# Mutating a minibinder against PyrR

Target, the bifunctional protein PyrR (possibly a single domain of it): MAHEIVDGSSMQRALTRITYEIIEQNKGVDNLVFVGIKTRGVYLAQRLAKRMEQLEGVKVPVGSLDITLYRDDRHQPDHHVEPTVNATDVDVDINDKHVILVDDVLYTGRTVRAALDALMDLGRPKRISLAVLVDRGHRELPIRPDFVGKNIPTSNSETVHVAVEEYDGHEDISLENRK

Starting binder, 72 residues: VRRRRSRRSRSGRGRRRRRRRLRRRYRPLAREYVRARREGGDPARTDELFERAIEIFRQIVAANEAAARRRR

Computed backbone of the complex, before any changes:
Amino acid sequence: MAHEIVDGSSMQRALTRITYEIIEQNKGVDNLVFVGIKTRGVYLAQRLAKRMEQLEGVKVPVGSLDITLYRDDRHQPDHHVEPTVNATDVDVDINDKHVILVDDVLYTGRTVRAALDALMDLGRPKRISLAVLVDRGHRELPIRPDFVGKNIPTSNSETVHVAVEEYDGHEDISLENRK
Amino acid sequence: VRRRRSRRSRSGRGRRRRRRRLRRRYRPLAREYVRARREGGDPARTDELFERAIEIFRQIVAANEAAARRRR
Repeated sequence: MAHEIVDGSSMQRALTRITYEIIEQNKGVDNLVFVGIKTRGVYLAQRLAKRMEQLEGVKVPVGSLDITLYRDDRHQPDHHVEPTVNATDVDVDINDKHVILVDDVLYTGRTVRAALDALMDLGRPKRISLAVLVDRGHRELPIRPDFVGKNIPTSNSETVHVAVEEYDGHEDISLENRK
Repeated sequence: VRRRRSRRSRSGRGRRRRRRRLRRRYRPLAREYVRARREGGDPARTDELFERAIEIFRQIVAANEAAARRRR
């Protein structure tokens, strides 16, 4: 059913390209913080930060967001809430920072909107930019990524899977069609 | 062509100078690449800029890994 459309080498080159684009937009690496959307967005954010450290010699902080923790259900707690995200994962202070929000796949935009709400609850970033490895289309909100690895237009019957070595044990982007 | 042995001294000072020179070379290439890509420049030129920037990035990574091995 699913088959590879982007191999790991191409994924790594896309992440390096995104790194160059972020550095140029920000005019360096000062004041940058990465925030990855759990789960694969966190690993991708860590990879981007590592690339910046390699290129510029500066450690860029990486935080994470578990979007299920930031859904608006304060009236009834979720019994499946997993506290896998620490509030201060890596000295993550977003106040007055340029936050790069990182996710693996951009689809409707609803996850990104929830992440934006969560970030604004946590502090006062100076700027938030969005980096995604894959934009698959089908946006339902006026949300556009600032940095895109691959544009992979899909039909409604198709699903995009991003696999990262850190979590999945292999590395590619695959497309699944359930025709 | 005869073998030219490595210029890199075993001292950390020489390796740090090389990394700084590589970073100074990569930055204008990456900047030009990003502008060309966003402005819709010639695809062949844009690809060439990226390939050159990637090669410098590989050299920076190799230099960093060599330094890390010496800390063990």

The site was a mostly helical patch of PyrR. One stretch supplied R13, T16, R17, Y20, E21, I23 and E24, and another supplied R51 and E53 through G57. The binder faced it with two helices.

All structures and binding changes here are model predictions, not experimental observations. Each trial mutated the best design so far, called the template, and only an improvement replaced it.

## Trial 1: Y33F

Binder Y33, on the first helix, lay against target R17. With Y33F, the complex was predicted to be more tightly bound, and the mutation was kept. The phenylalanine still met R17 and also packed against target Y20. Removing the hydroxyl probably let the ring settle against its aromatic neighbor.

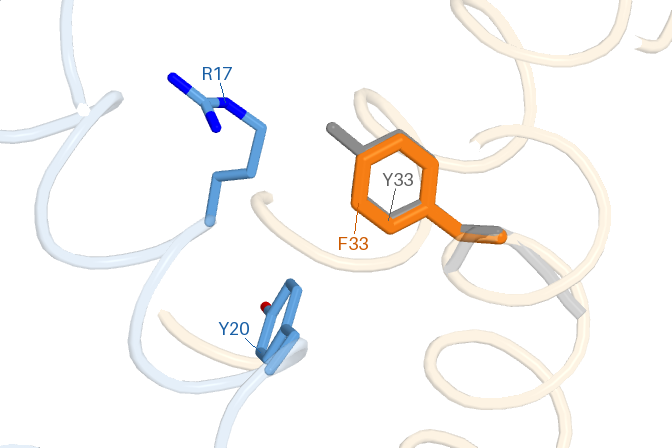
Y33F beside target R17 and Y20, with the old side chain in gray, the new one in orange and target residues in blue. Only one of the repeated predictions is pictured each time, with dashes for its possible hydrogen bonds; the text counts only contacts that most of the models share.

## Trial 2: R23L

Binder R23, on the first helix, hydrogen-bonded to the backbone of target Q54 and L55 and leaned on L55. The R23L variant was a weaker predicted binder than the template and was dropped. Leucine kept the L55 packing, but its side chain cannot donate hydrogen bonds, which likely explains the loss. Binder R19 picked up a bond to the Q54 backbone, apparently without making up the difference.

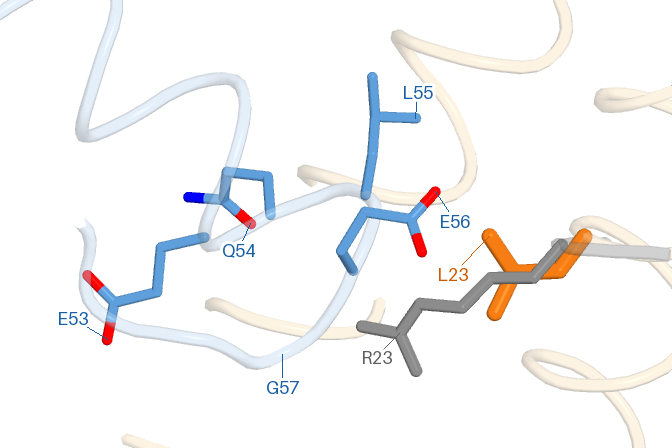
R23L with target residues E53 through G57.

## Trial 3: F57H

Binder F57, on the second helix, packed against target T16, R51 and L55. The F57H variant was predicted to gain affinity and became the template. Histidine gave up T16, stayed against R51 and L55, and formed hydrogen bonds to target Y20 and Q54. Elsewhere, binder I54 lost its packing on T16 and binder N64 its hydrogen bond to Q54. A ring that could both pack and satisfy polar neighbors seems to have outweighed those losses.

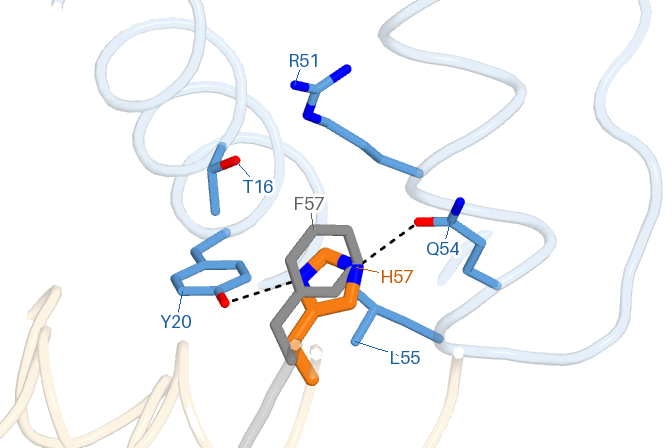
F57H among target T16, Y20, R51, Q54 and L55.

## Trial 4: R21E

Binder R21 sat on the first helix with no lasting target contact. R21E was neutral for predicted binding, so the template stood. The glutamate made no steady contact either, which probably explains why even a charge reversal went unnoticed.

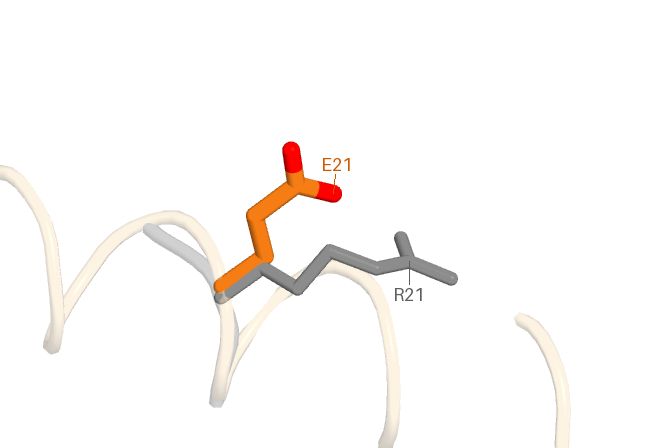
R21E, with no target residue near enough to show.

## Trial 5: I54L

Binder I54, on the second helix, now only grazed target R13, T16 and Y20. For modelled binding, I54L was inconsequential, and it was not kept. Leucine brushed the same residues just as lightly, so moving the side chain's branch point apparently bought no better fit.

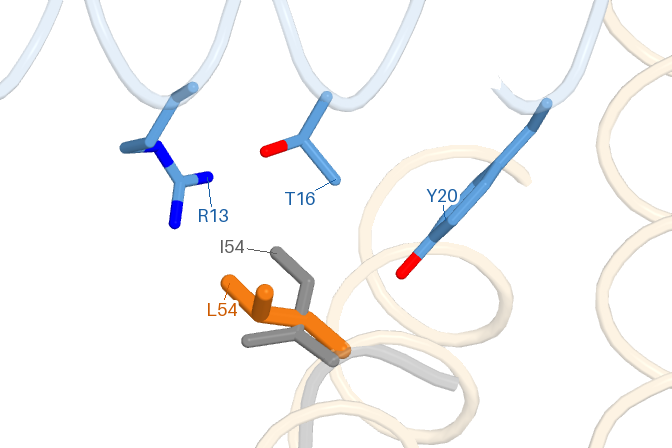
I54L near target R13, T16 and Y20.

## Trial 6: R2F

Binder R2 lay in the N-terminal loop and had no steady partner on the target. Versus the template, the R2F variant was predicted to be an equally good binder and was set aside. The phenylalanine found no partner either, presumably being too far from the site.

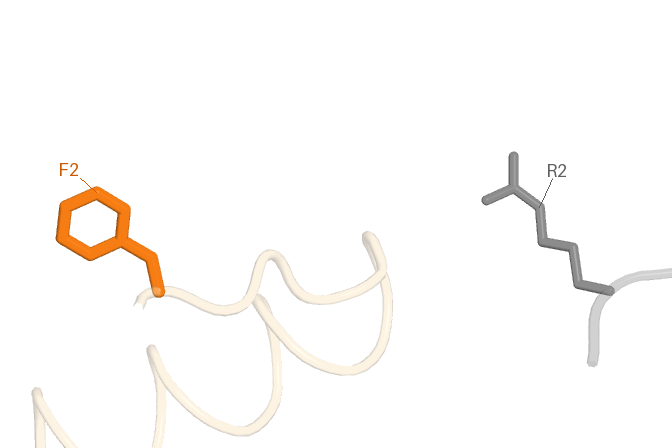
R2F, with the old binder overlaid on the new pose and no target residue close enough to draw.

## Trial 7: Y26W/N64V

Binder Y26, on the first helix, packed against target Y20 and L55, while binder N64, on the second, only skimmed Q54. With Y26W/N64V, the complex seemed more tightly bound in the model, and both mutations were carried forward.

Tryptophan kept the Y20 and L55 packing, reached target I23 and hydrogen-bonded to Y20. Valine made no steady contact. The larger indole plausibly covered more nonpolar surface, and valine may have affected the binder's own helix, but neither mutation was tried alone, so the credit cannot be divided.

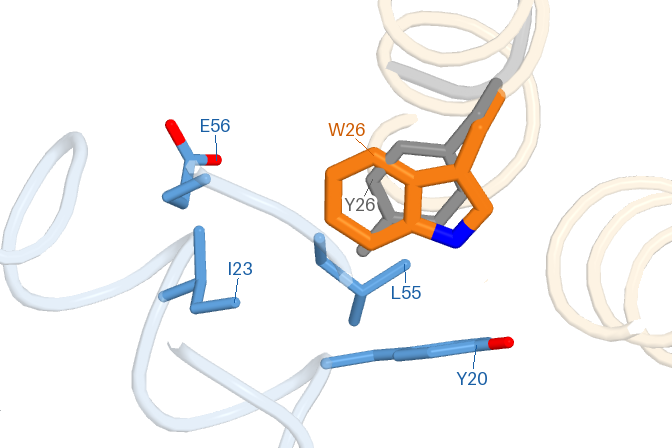
Y26W with target Y20, I23, L55 and E56.

## Trial 8: Q59R

Binder Q59, on the second helix, did not engage the target. The Q59R variant was no different from the template in predicted binding and was not adopted. Arginine did not engage it either, so the added charge seemingly had nothing to pair with.

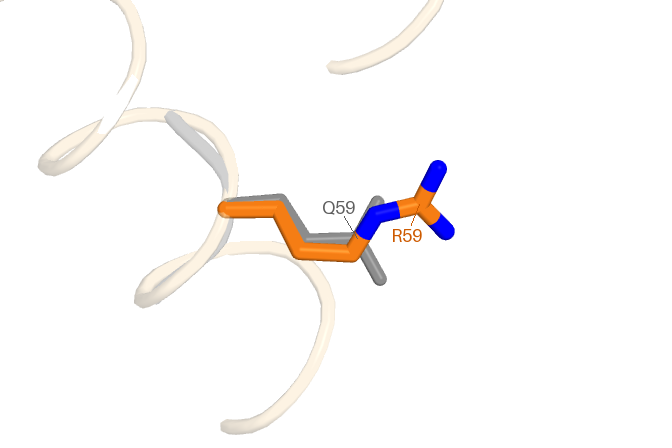
Q59R, with no target residue in drawing range.

## Trial 9: F50N

Binder F50, on the second helix, packed against target R13, T16, R17 and Y20. The F50N variant was predicted to lose a great deal of affinity and was discarded. Asparagine made only glancing contact with R13 and Y20. A phenyl ring can lie against a tyrosine and the nonpolar stems of arginines, and the small polar amide probably left that surface uncovered.

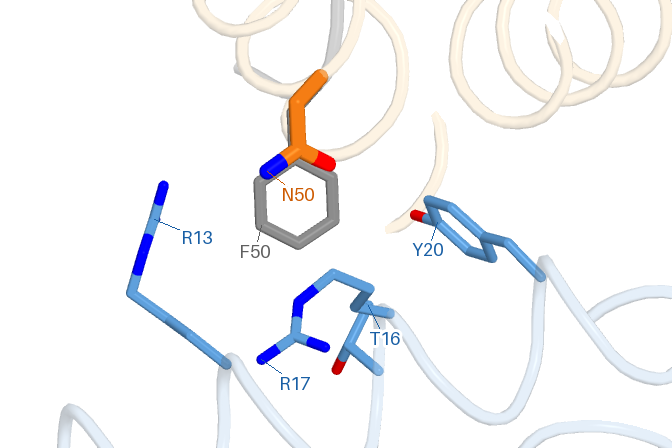
F50N facing target R13, T16, R17 and Y20.

## Trial 10: E51Q

Binder E51, on the second helix, formed a salt bridge with target R13. E51Q was computed to be neutral for binding, and the template kept its glutamate. Glutamine lost the bridge and made no lasting contact in its place. The pair probably contributed little, as is common for salt bridges exposed to water.

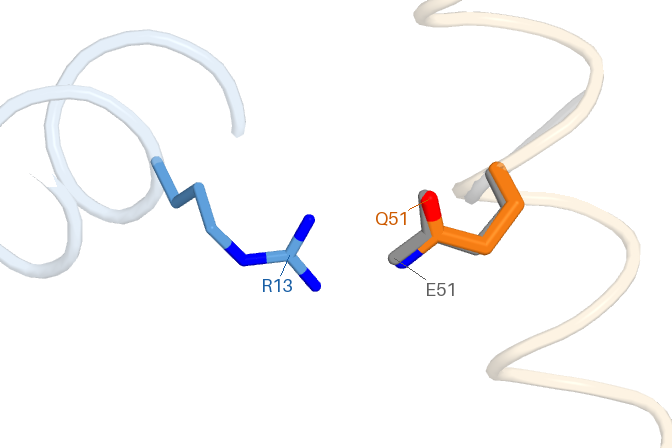
E51Q near target R13.

## Trial 11: R2F

Binder R2 still had no steady target contact in the template that now carried Y26W/N64V. For predicted binding, R2F was again inconsequential and was left out. As before, the ring had no regular contact with PyrR.

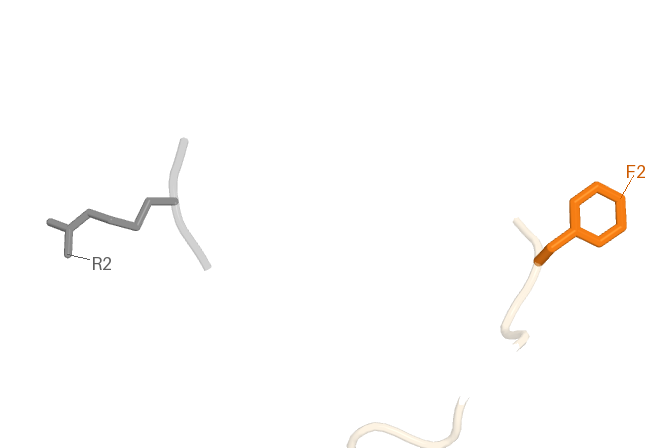
R2F, with the earlier binder superimposed on the new pose and no target residue near enough to show.

## Trial 12: I54L

In this template too, binder I54 only lightly touched target R13, T16 and Y20. Versus the template, the I54L variant was expected to bind equally well, so isoleucine stayed. Leucine's contacts were just as faint. Binder R58 came close to the like-charged target R13, while binder R37 lost its packing on target R17 and binder H57 its packing on target R51. Those shifts look unhelpful, and the contacts do not explain why they cost nothing.

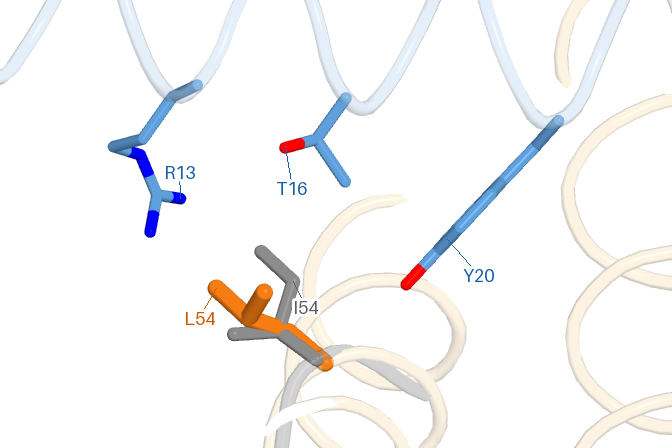
I54L alongside target R13, T16 and Y20.

## Trial 13: R71A

Binder R71, at the end of the second helix, had no steady target contact. With R71A, the modelled complex seemed just as tightly bound, and the template was unchanged. Alanine made no contact either, suggesting that the long charged side chain had added nothing to the interface.

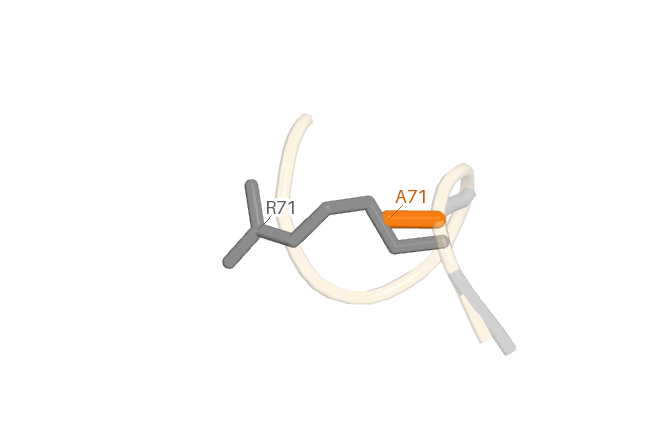
R71A, with no target residue close enough to draw.

## Trial 14: R23K/F50H

Binder R23 hydrogen-bonded to the backbone of target Q54 and L55 and packed on L55, while binder F50 lay against target R13, T16, R17 and Y20. The R23K/F50H variant was a weaker predicted binder than the template and was dropped.

Lysine kept the charge and the L55 packing but lost the backbone hydrogen bonds, as leucine had. Histidine still packed on R13, R17 and Y20 and added a hydrogen bond to R13, but lost T16. Either mutation could have been responsible. The decline was smaller than with F50N, perhaps because a ring remained at position 50.

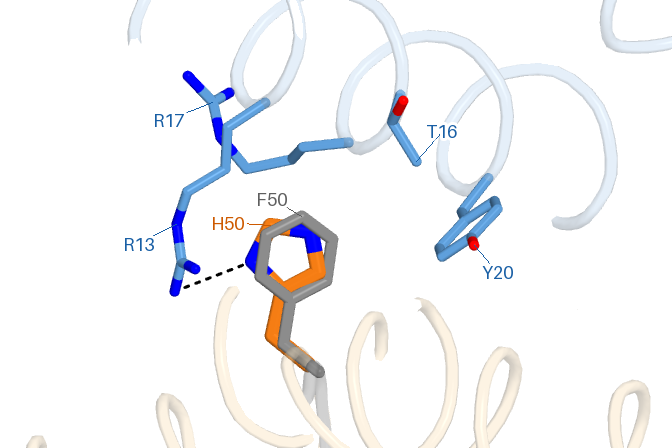
F50H with target R13, T16, R17 and Y20.

## Trial 15: R72Q

Binder R72, the C-terminal residue, had no lasting contact with the target. The R72Q variant was predicted to keep the template's affinity and was not taken forward. Glutamine was equally unengaged, so the charge at this tip was probably dispensable.

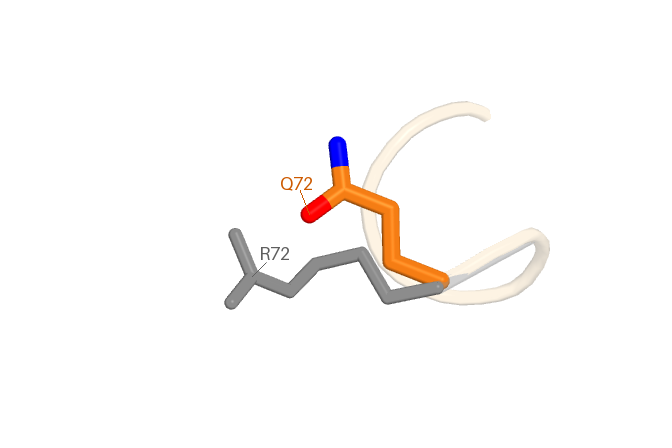
R72Q, with no target residue in drawing range.

## Trial 16: F33M

Binder F33, on the first helix, packed against target R17 and Y20. F33M was neutral for predicted binding, and phenylalanine stayed. Methionine lost R17 but kept Y20. Since the original tyrosine had met only R17 and fared worse than phenylalanine, nonpolar contact with Y20 seemed to matter more here than an aromatic ring did.

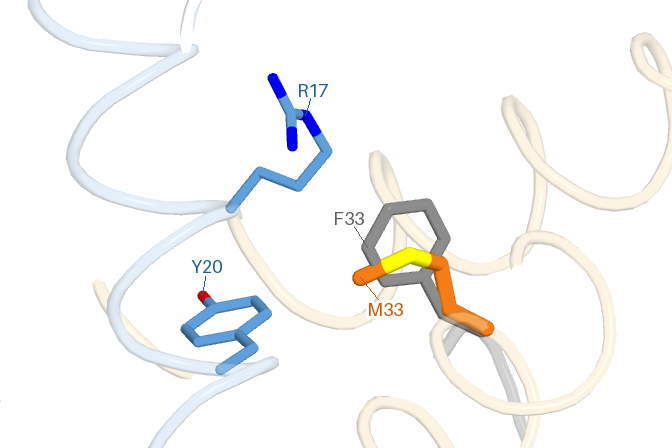
F33M beside target R17 and Y20.

## The best design and what PyrR wants

The best design carried Y26W/Y33F/F57H/N64V. It was predicted to bind far better than the starting binder, with a confidently modelled interface.

Final binder: VRRRRSRRSRSGRGRRRRRRRLRRRWRPLAREFVRARREGGDPARTDELFERAIEIHRQIVAAVEAAARRRR

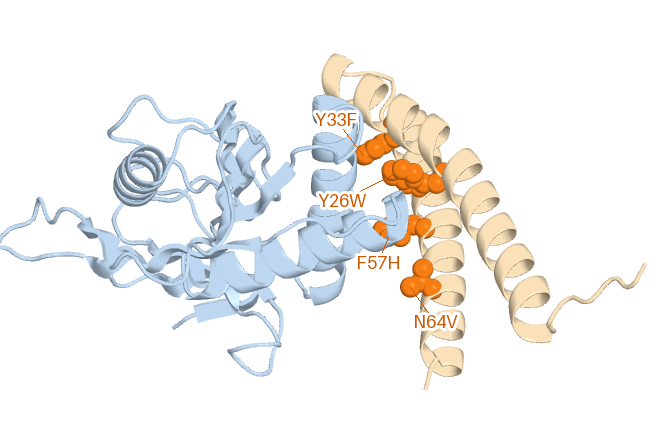
The whole final complex, with the target in pale blue, the binder in pale orange and side chains that differ from the start as orange spheres.

The predictions favored surrounding target Y20, which binder W26, A30, F33, V34, F50, A53 and H57 all contacted. Position 50 did best with phenylalanine, and position 33 with a nonpolar side chain reaching Y20, whether phenylalanine or methionine. At position 57, histidine offered both packing and hydrogen bonds. Tryptophan at 26 spanned target Y20, I23 and L55, though it was only tested together with V64. Position 23 favored arginine, which bonded to the target backbone at Q54 and L55.

Binder R27, R31 and R37 formed salt bridges with target E56, E24 and E21, respectively, but were never mutated, and the bridge from binder E51 proved dispensable in the model. The predictions argued against a small polar residue at binder position 50 and against giving up the backbone hydrogen bonds from position 23. They showed no gain from leucine at 54 or from the mutations at 2, 21, 59, 71 and 72, which had no steady hold on the target.